User: The target is the endoribonuclease YbeY from Alphaproteobacteria, or possibly one domain of it, and the binder is a nanobody.

Target sequence: MIKINFFVKSNNWSRRINKVKKIANQVMKQKNYLNFNKNINYHLNIILINDVKMKKLNLKFKQTNKTTDVLTFVSSIEDRNFKQNKFCDIFLSAETIKLDSSINKINFYNHFTHLLIHSFLHINGYMHKKIKDFIKMQKIEIKILNKMGIKNPYLVQ

Starting nanobody: EVQLLESGGGLVQPGGSLRLSCAASGRTSSIWAIGWFRQAPGKGREFVATIYWEVGVTYYGDSVKGRFTISRDNSKNTAYLQMNSLRAEDTAVYYCAAMTGPYTNPYDPSRYDYWGQGTQVTVSS

Co-folded model of the target and the binder:
Amino acid sequence: MIKINFFVKSNNWSRRINKVKKIANQVMKQKNYLNFNKNINYHLNIILINDVKMKKLNLKFKQTNKTTDVLTFVSSIEDRNFKQNKFCDIFLSAETIKLDSSINKINFYNHFTHLLIHSFLHINGYMHKKIKDFIKMQKIEIKILNKMGIKNPYLVQ
Amino acid sequence: EVQLLESGGGLVQPGGSLRLSCAASGRTSSIWAIGWFRQAPGKGREFVATIYWEVGVTYYGDSVKGRFTISRDNSKNTAYLQMNSLRAEDTAVYYCAAMTGPYTNPYDPSRYDYWGQGTQVTVSS
């Protein structure tokens, strides 16, 4: 079971929420490439915030000086039926997405789609700590984006 | 170190309202979330509500949805539980608790590092 919840915590997302929900549904049509485990219950929270809140979260809880416009936190618990549950919080900032998409001359929602796919791959165990894992992740991201009609975001411009 | 102090408990009639406060002190900058749990005599702790401190995302137990509201005032380092339409089954000791890591399961009491002493709420005619 995969349940997706949306939390709008910034006015910058209010007019965008219907499109955001459609994108999440479209990404989930590609769930076979995202490595979701059928034996795990996923509770996916998409939390839509602003840069002020994102900066506070980064300062408090992230140790990297190279901040991304998305933060993802995961925990797991086994329920009384011995079925595993993953609780996942994905924080996204509209201003950072808008800035990054403007700099790279890409559509706001195409960039949002890429960040969402990236976060789901992290949830499912893909990491960037080793070069081999990073390449695997990028190949999956490119494949899913291409199926959605979105240009490869890793091309040199 | 985080210290939590509950207040606002008491005796109230069915259908009445009560507001609980949870004042946080110490290393409050480390707080991820503040939650409320309750324990009736002879029962285990039940999840009531949680608020994520910075972003304001809220979670509620099924038995209190629509009747209880959790909120916070960051300037006072205080979380509030507004309890409306109180019922006899809401009678319990109410505990506030603080989560200091970015854990994603607010329902699990083991994820909360600091606890208040509790405040009694009694709903009786």
């Amino acid at each position: 079971m995969i349940k997706i919840n949306f939390f709008v915590k910034s006015n910058n997302w209010s007019r965008r929420i219907n499109k955001v929900k459609k994108i999440a549904n479209q990404v989930m049509k590609q769930k076979n490439y995202l490595n979701f485990n059928k034996n795990i219950n996923y509770h996916l929270n998409i939390i839509l915030i602003n840069d002020v809140k994102m900066k506070k979260l980064n300062l408090k809880f992230k140790q990297t000086n190279k901040t991304t416009d998305v933060l993802t936190f995961v925990s797991s618990i086994e329920d009384r039926n011995f079925k595993q549950n993953k609780f996942c919080d994905i924080f996204l900032s509209a201003e950072t997405i808008k800035l990054d998409s403007s700099i790279n001359k890409i559509n706001f929602y195409n960039h949002f789609t890429h960040l969402l796919i990236h976060s789901f791959l992290h949830i499912n165990g893909y990491m960037h700590k080793k070069i081999k894992d990073f390449i695997k992740m990028q190949k999956i991201e490119i494949k899913i984006l291409n199926k959605m009609g979105i240009k490869n975001p890793y091309l040199v411009q | 170190e985080v210290q939590l102090l509950e207040s606002g408990g008491g005796l109230v009639q069915p259908g009445g309202s009560l507001r609980l406060s949870c004042a946080a002190s110490g290393r409050t900058s480390s707080i991820w979330a503040i939650g409320w749990f309750r324990q009736a005599p002879g029962k285990g702790r039940e999840f009531v509500a949680t608020i994520y401190w910075e972003v304001g995302v809220t979670y509620y137990g099924d038995s209190v949805k629509g009747r209880f509201t959790i909120s916070r005032d960051n300037s006072k380092n205080t979380a509030y539980l507004q309890m409306n339409s109180l019922r006899a089954e809401d009678t319990a000791v109410y505990y506030c608790a603080a989560m200091t890591g970015p854990y994603t399961n607010p329902y699990d009491p083991s994820r909360y590092d600091y606890w208040g002493q509790g405040t009694q709420v009694t709903v009786s005619s």

Where does the nanobody sit?

Reply: It covers a stretch of the target's strands, including F7, I47, F73, S75, F87, D89 and F91, and a helical surface running from K53 to F61. All structures and outcomes here are computed rather than measured, with changes in binding reflecting how a structure predictor rates each variant's interface. Numbering is sequential along each chain, without an antibody scheme.

User: Each trial is compared with the baseline, the best design so far. What does P106W do? This proline in the nanobody's CDR3 has no steady contact with the target.

Reply: The swap is predicted to be beneficial and enters the baseline. W106 lies against the target's F87, while contacts shift around the nanobody's W32, Y52 and E54. The large indole probably reaches hydrophobic surface that proline cannot.

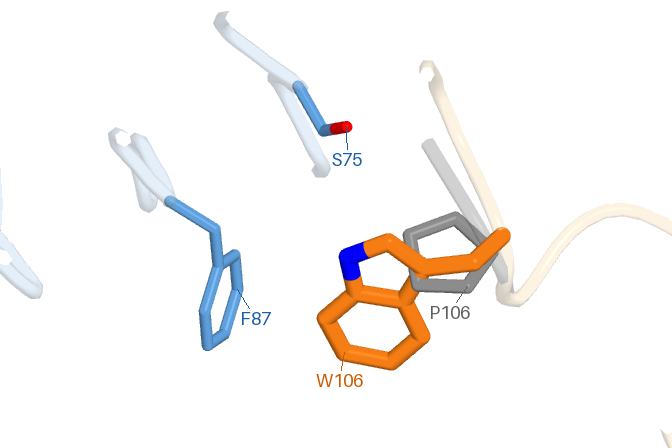
P106W beside the target's S75 and F87, with the old side chain gray, the new one orange and target residues blue. The close-ups each come from a single predicted structure, whose polar contacts are dashed; a bond that most other predictions lack is treated as absent in the text.

User: What about Y103R? In the baseline, this CDR3 tyrosine rests on the target's L57, F73 and F91.

Reply: That variant is far less likely to bind, by the model, and is dropped. It has no reliable pose to inspect, but a charged guanidinium group is plausibly a poor partner for those hydrophobic side chains.

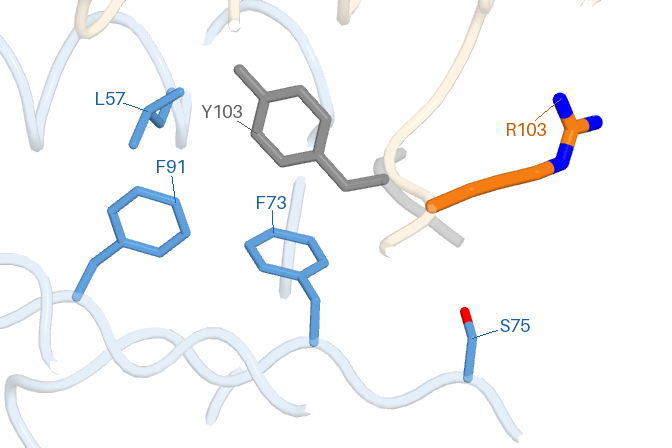
Y103R with the target's L57, F73, S75 and F91.

User: Next door, P102 sits against the target's F61 and F73. How does P102M fare?

Reply: It is predicted to be deleterious, so proline stays. The model cannot place this variant with confidence. Methionine is also hydrophobic, which suggests that proline's compact shape or its restraint on the loop matters.

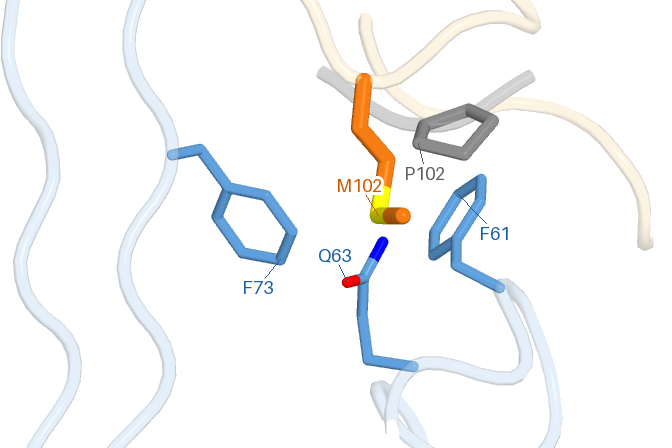
P102M with the target's F61, Q63 and F73.

User: In CDR2, Y52 hydrogen-bonds to the target's D89 and lies against D89 and F91. What happens with Y52K?

Reply: The prediction is strongly damaging, with no dependable pose, and the baseline stands. Lysine could in principle pair with aspartate, but it probably cannot replace a rigid ring that covers F91 while presenting a hydroxyl to D89.

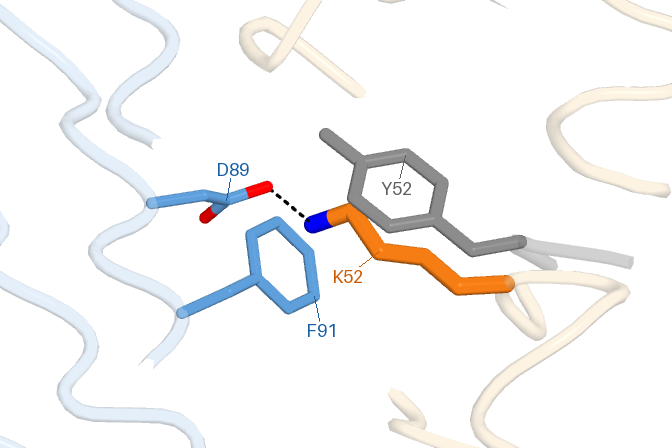
Y52K with the target's D89 and F91.

User: And Y107F? This CDR3 tyrosine touches the target's S76 and I77 and hydrogen-bonds to the backbone of S76.

Reply: The design becomes much more likely to bind, by the model, so F107 joins W106 in the baseline. The ring gives up the hydrogen bond and settles against I77 and F87. Elsewhere, the nanobody's W32 regains the target's L57 and F91, Y103 leaves L57 and F73, and Y59 loses a bond to D89. Removing the hydroxyl may free the ring to take a better hydrophobic position.

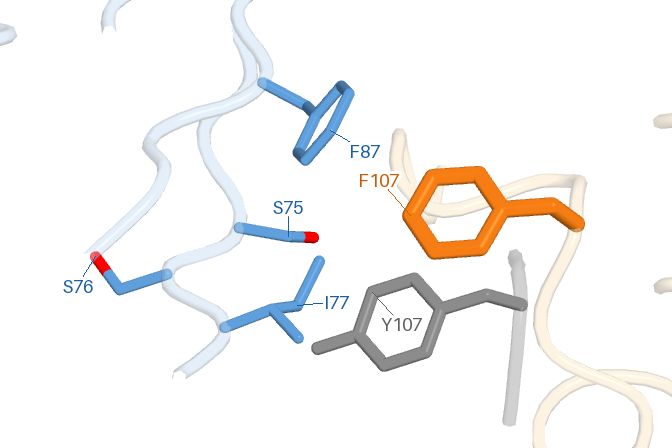
Y107F with the target's S75, S76, I77 and F87.

User: The nanobody's Y103 now only grazes the target's S75. What does Y103H do?

Reply: It is predicted to be deleterious and is not kept. Histidine likewise just brushes S75, and the nanobody's N105 loses contact with the target's I77. The effect may pass through the loop's shape, since the contacts at 103 explain little.

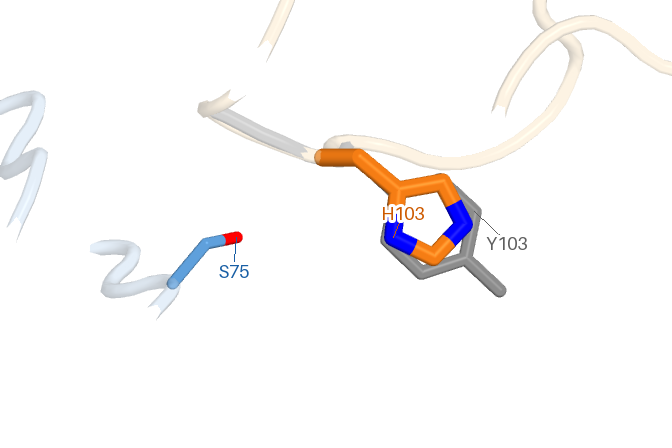
Y103H beside the target's S75.

User: In CDR1, the backbone of S29 hydrogen-bonds to the target's K60. What about S29N?

Reply: This swap is predicted to be neutral, and the baseline keeps serine. N29 makes only a glancing contact with K60, so that bond seems to contribute little.

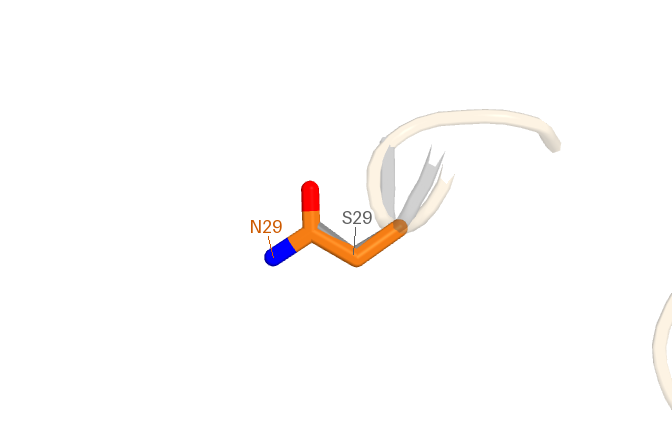
S29N, with no target residue near enough to be drawn.

User: How does P102I/T104H do? P102 rests on the target's F61 and F73. T104, also in CDR3, nestles against F73, F87 and D89, and hydrogen-bonds to S75 and the backbone of F87.

Reply: The pair is predicted to be highly damaging and is discarded. No trustworthy pose emerges. Isoleucine may loosen the loop, and histidine may not fit threonine's niche, but their effects cannot be separated.

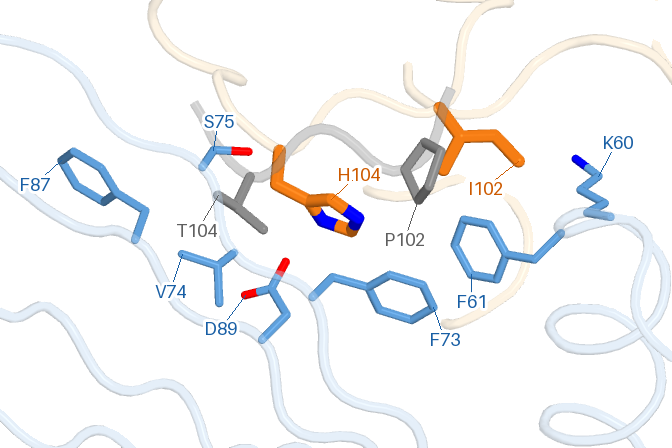
P102I/T104H with target residues including F61, F73, S75, F87 and D89.

User: What about Y52R/V57F in CDR2? Y52 meets the target's D89 and F91, while V57 lies against F7, K9 and I47.

Reply: By the model, binding is far less likely, and neither swap is kept. The placement is uncertain. Arginine may share lysine's difficulty at 52, and phenylalanine may crowd valine's space, though this trial cannot assign the blame.

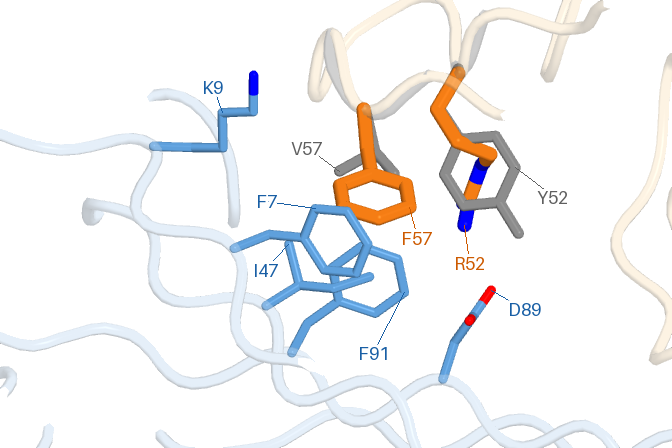
Y52R/V57F with the target's F7, K9, I47, D89 and F91.

User: The nanobody's V55 sits among the target's I49, K53, L57 and F91. What does V55G do?

Reply: It is predicted to be severely deleterious, so valine remains. The model finds no convincing pose. Glycine probably leaves a gap where helix meets strands, and it may also make CDR2 floppier.

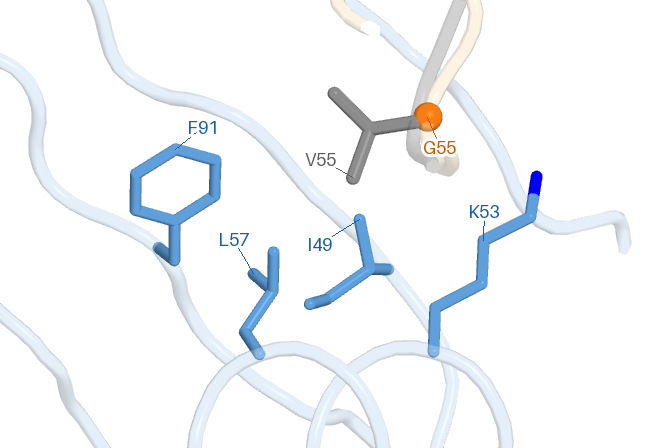
V55G with the target's I49, K53, L57 and F91.

User: And T104S? The threonine contacts the target's F73, F87 and D89, with hydrogen bonds to S75 and the F87 backbone.

Reply: This variant is much less likely to bind, by the model, and is set aside. Serine still touches F87 and keeps a backbone bond to S75, but its other hydrogen bonds switch to D89 and the F73 backbone. It no longer packs against F73, and the nanobody's N105 loses I77. Threonine's methyl probably both fills space and orients the hydroxyl.

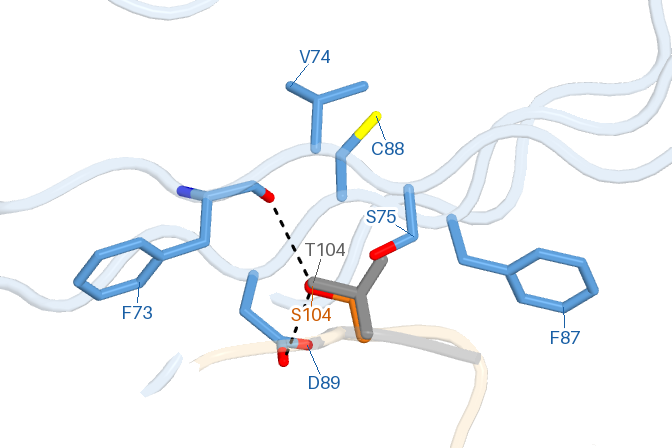
T104S with target residues including F73, S75, F87 and D89.

User: In CDR1, W32 spans the target's L57, K60, F73 and F91. How does W32Y fare?

Reply: The swap is predicted to be very damaging, and tryptophan stays. Tyrosine keeps F73 and F91, reaches F61 and hydrogen-bonds to D89, but lets go of L57 and K60. The broader indole likely bridges helix and strands better, and the added hydrogen bond does not appear to compensate.

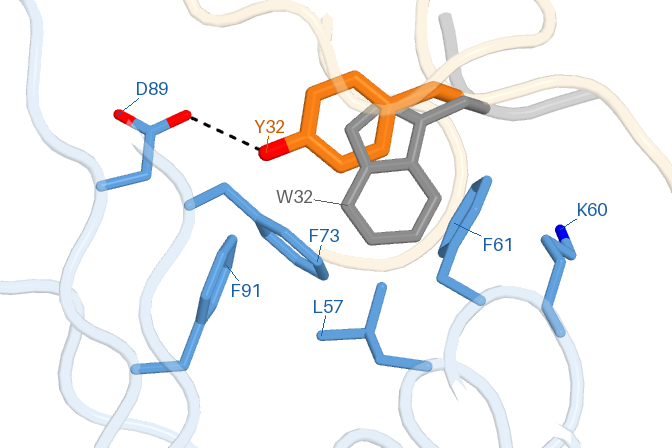
W32Y with the target's L57, K60, F61, F73, D89 and F91.

User: What happens with Y52W/P102D? The tyrosine contacts the target's D89 and F91, and the proline F61 and F73.

Reply: Together they are predicted to be strongly deleterious, leaving the baseline unchanged. W52 keeps tyrosine's partners and adds L57 and F73, while D102 has no stable contact and the nanobody's W32 loses F91. Aspartate may be unsuited to the aromatic patch, or W52 may displace W32; either could account for the result.

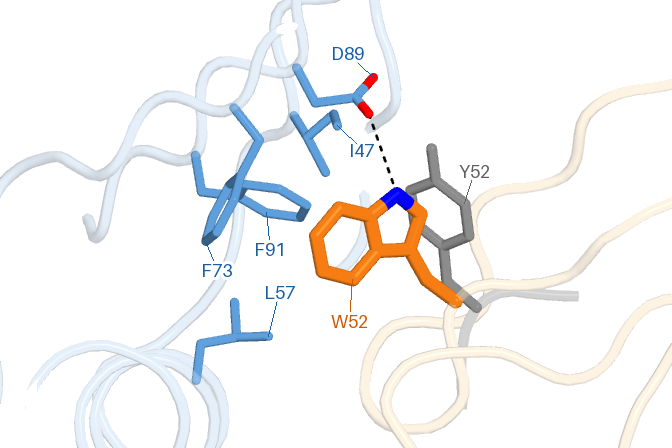
Y52W/P102D, shown around position 52 with the target's I47, L57, F73, D89 and F91.

User: How about Y59G/N105S? Y59 in CDR2 lies on the target's F7 and hydrogen-bonds to N45. N105 in CDR3 bonds to S75 and touches S75 and I77.

Reply: The model makes this design far less likely to bind, so it is dropped. Its pose is unresolved. Both swaps shrink side chains and presumably give up contact surface, but the share of each is unknown.

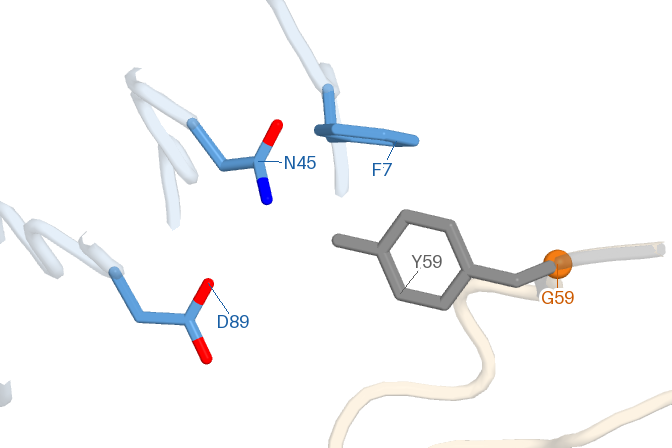
Y59G/N105S, shown around position 59 with the target's F7, N45 and D89.

User: And Y52E/E54F in CDR2? Y52 contacts the target's D89 and F91. E54 lies along K56, L57 and K60, forming a salt bridge with K60.

Reply: The combination is predicted to be heavily damaging and is not carried forward. Without a credible pose, the explanation is tentative: E52 would bring a negative charge near D89, and F54 cannot form the salt bridge.

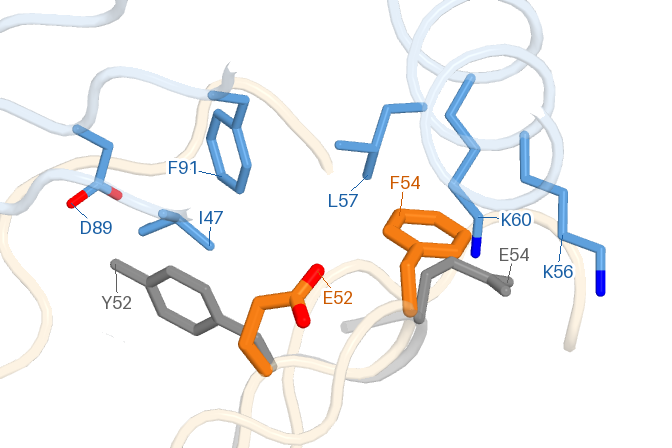
Y52E/E54F with target residues including K56, L57, K60, D89 and F91.

User: What does Y52L/T104Y do? Y52 bonds to the target's D89 and touches F91, while T104 is held among F73, S75, F87 and D89.

Reply: It is predicted to be deleterious, and the baseline holds. Leucine keeps only F91, and Y104 just skims V74 and S75, probably being too bulky for threonine's niche. The nanobody's Y59 and Y103 now bond to D89, which might explain why the predicted loss is smaller than with T104S.

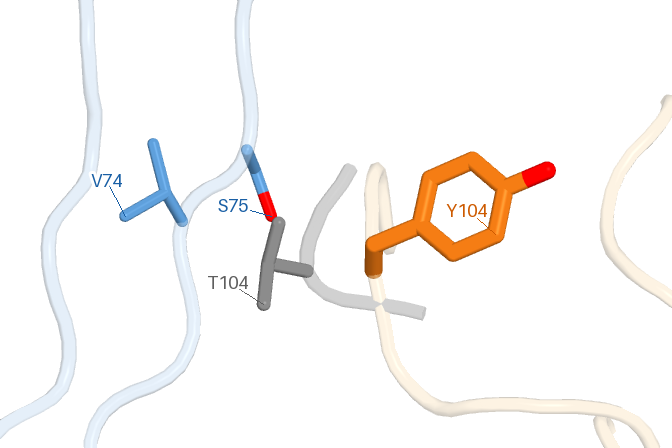
Y52L/T104Y, shown around position 104 with the target's V74 and S75.

User: What about Y103H/N105V? Y103 grazes the target's S75, and N105 bonds to S75 while touching S75 and I77.

Reply: This pair is predicted to be advantageous and becomes the baseline. H103 still only brushes S75. V105 gives up the hydrogen bond but fits against S75, I77 and F87. Nearby, the nanobody's T104 gains V74, D108 gains I77, and R111 bonds to the S76 backbone. Since Y103H alone is predicted to be deleterious, the gain points to valine, probably through better hydrophobic packing. N105V is untested without H103.

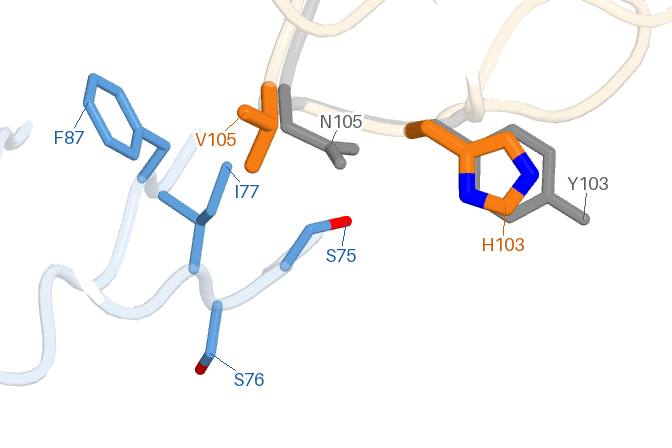
Y103H/N105V with the target's S75, S76, I77 and F87.

User: How does Y59T/G101T fare? Y59 contacts the target's F7 and N45, and G101 in CDR3 lightly touches F61.

Reply: The variant is much less likely to bind, by the model, and is discarded. Neither threonine holds a steady contact, T104 loses V74 and its backbone bond to S75, and D108 leaves I77, although H103 now bonds to S75. Losing the ring at 59 or constraining the loop at 101 could be responsible.

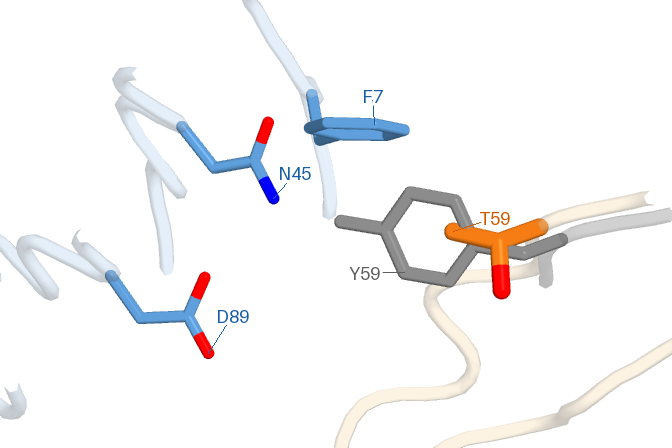
Y59T/G101T, shown around position 59 with the target's F7, N45 and D89.

User: Which design is best overall?

Reply: The one carrying Y103H/N105V/P106W/Y107F, all in CDR3. By the model, it is far more likely to bind than the start, and its interface is confidently predicted.

Final nanobody: EVQLLESGGGLVQPGGSLRLSCAASGRTSSIWAIGWFRQAPGKGREFVATIYWEVGVTYYGDSVKGRFTISRDNSKNTAYLQMNSLRAEDTAVYYCAAMTGPHTVWFDPSRYDYWGQGTQVTVSS

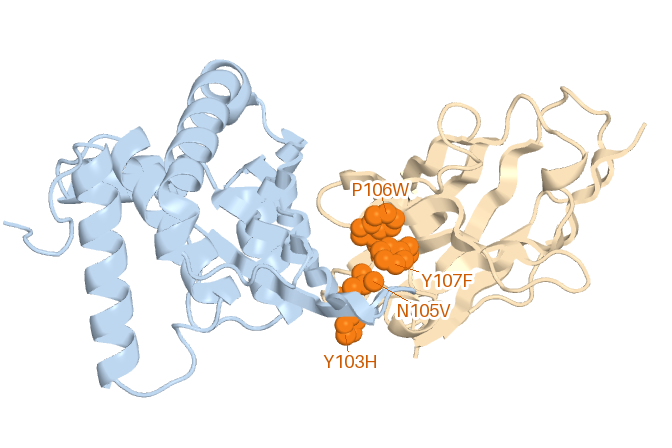
The final complex, with the target pale blue, the nanobody pale orange and the side chains that differ from the start as orange spheres.

User: What does this target want from a binder?

Reply: The predictions favor hydrophobic cover for the target's I77 and F87, supplied by the nanobody's V105 and F107, even at the cost of hydrogen bonds. Tryptophan is also favored at 106, though it has no steady contact in the final model.

Around the target's L57, F61, F73 and F91, they favor the nanobody's existing shapes: a broad indole at 32, a small branched valine at 55 and a rigid proline at 102. Polar partners work best alongside close packing, with tyrosine at 52 for the target's D89 and threonine at 104 for the strand near S75. The nanobody's E54 pairs with the target's K60, and V57 and Y59 cover F7, but those positions are tested only in double swaps.

The predictions argue against charged residues at 52, arginine at 103, and trimming side chains at 32, 55 or 104, where even a lost methyl group is predicted to be costly.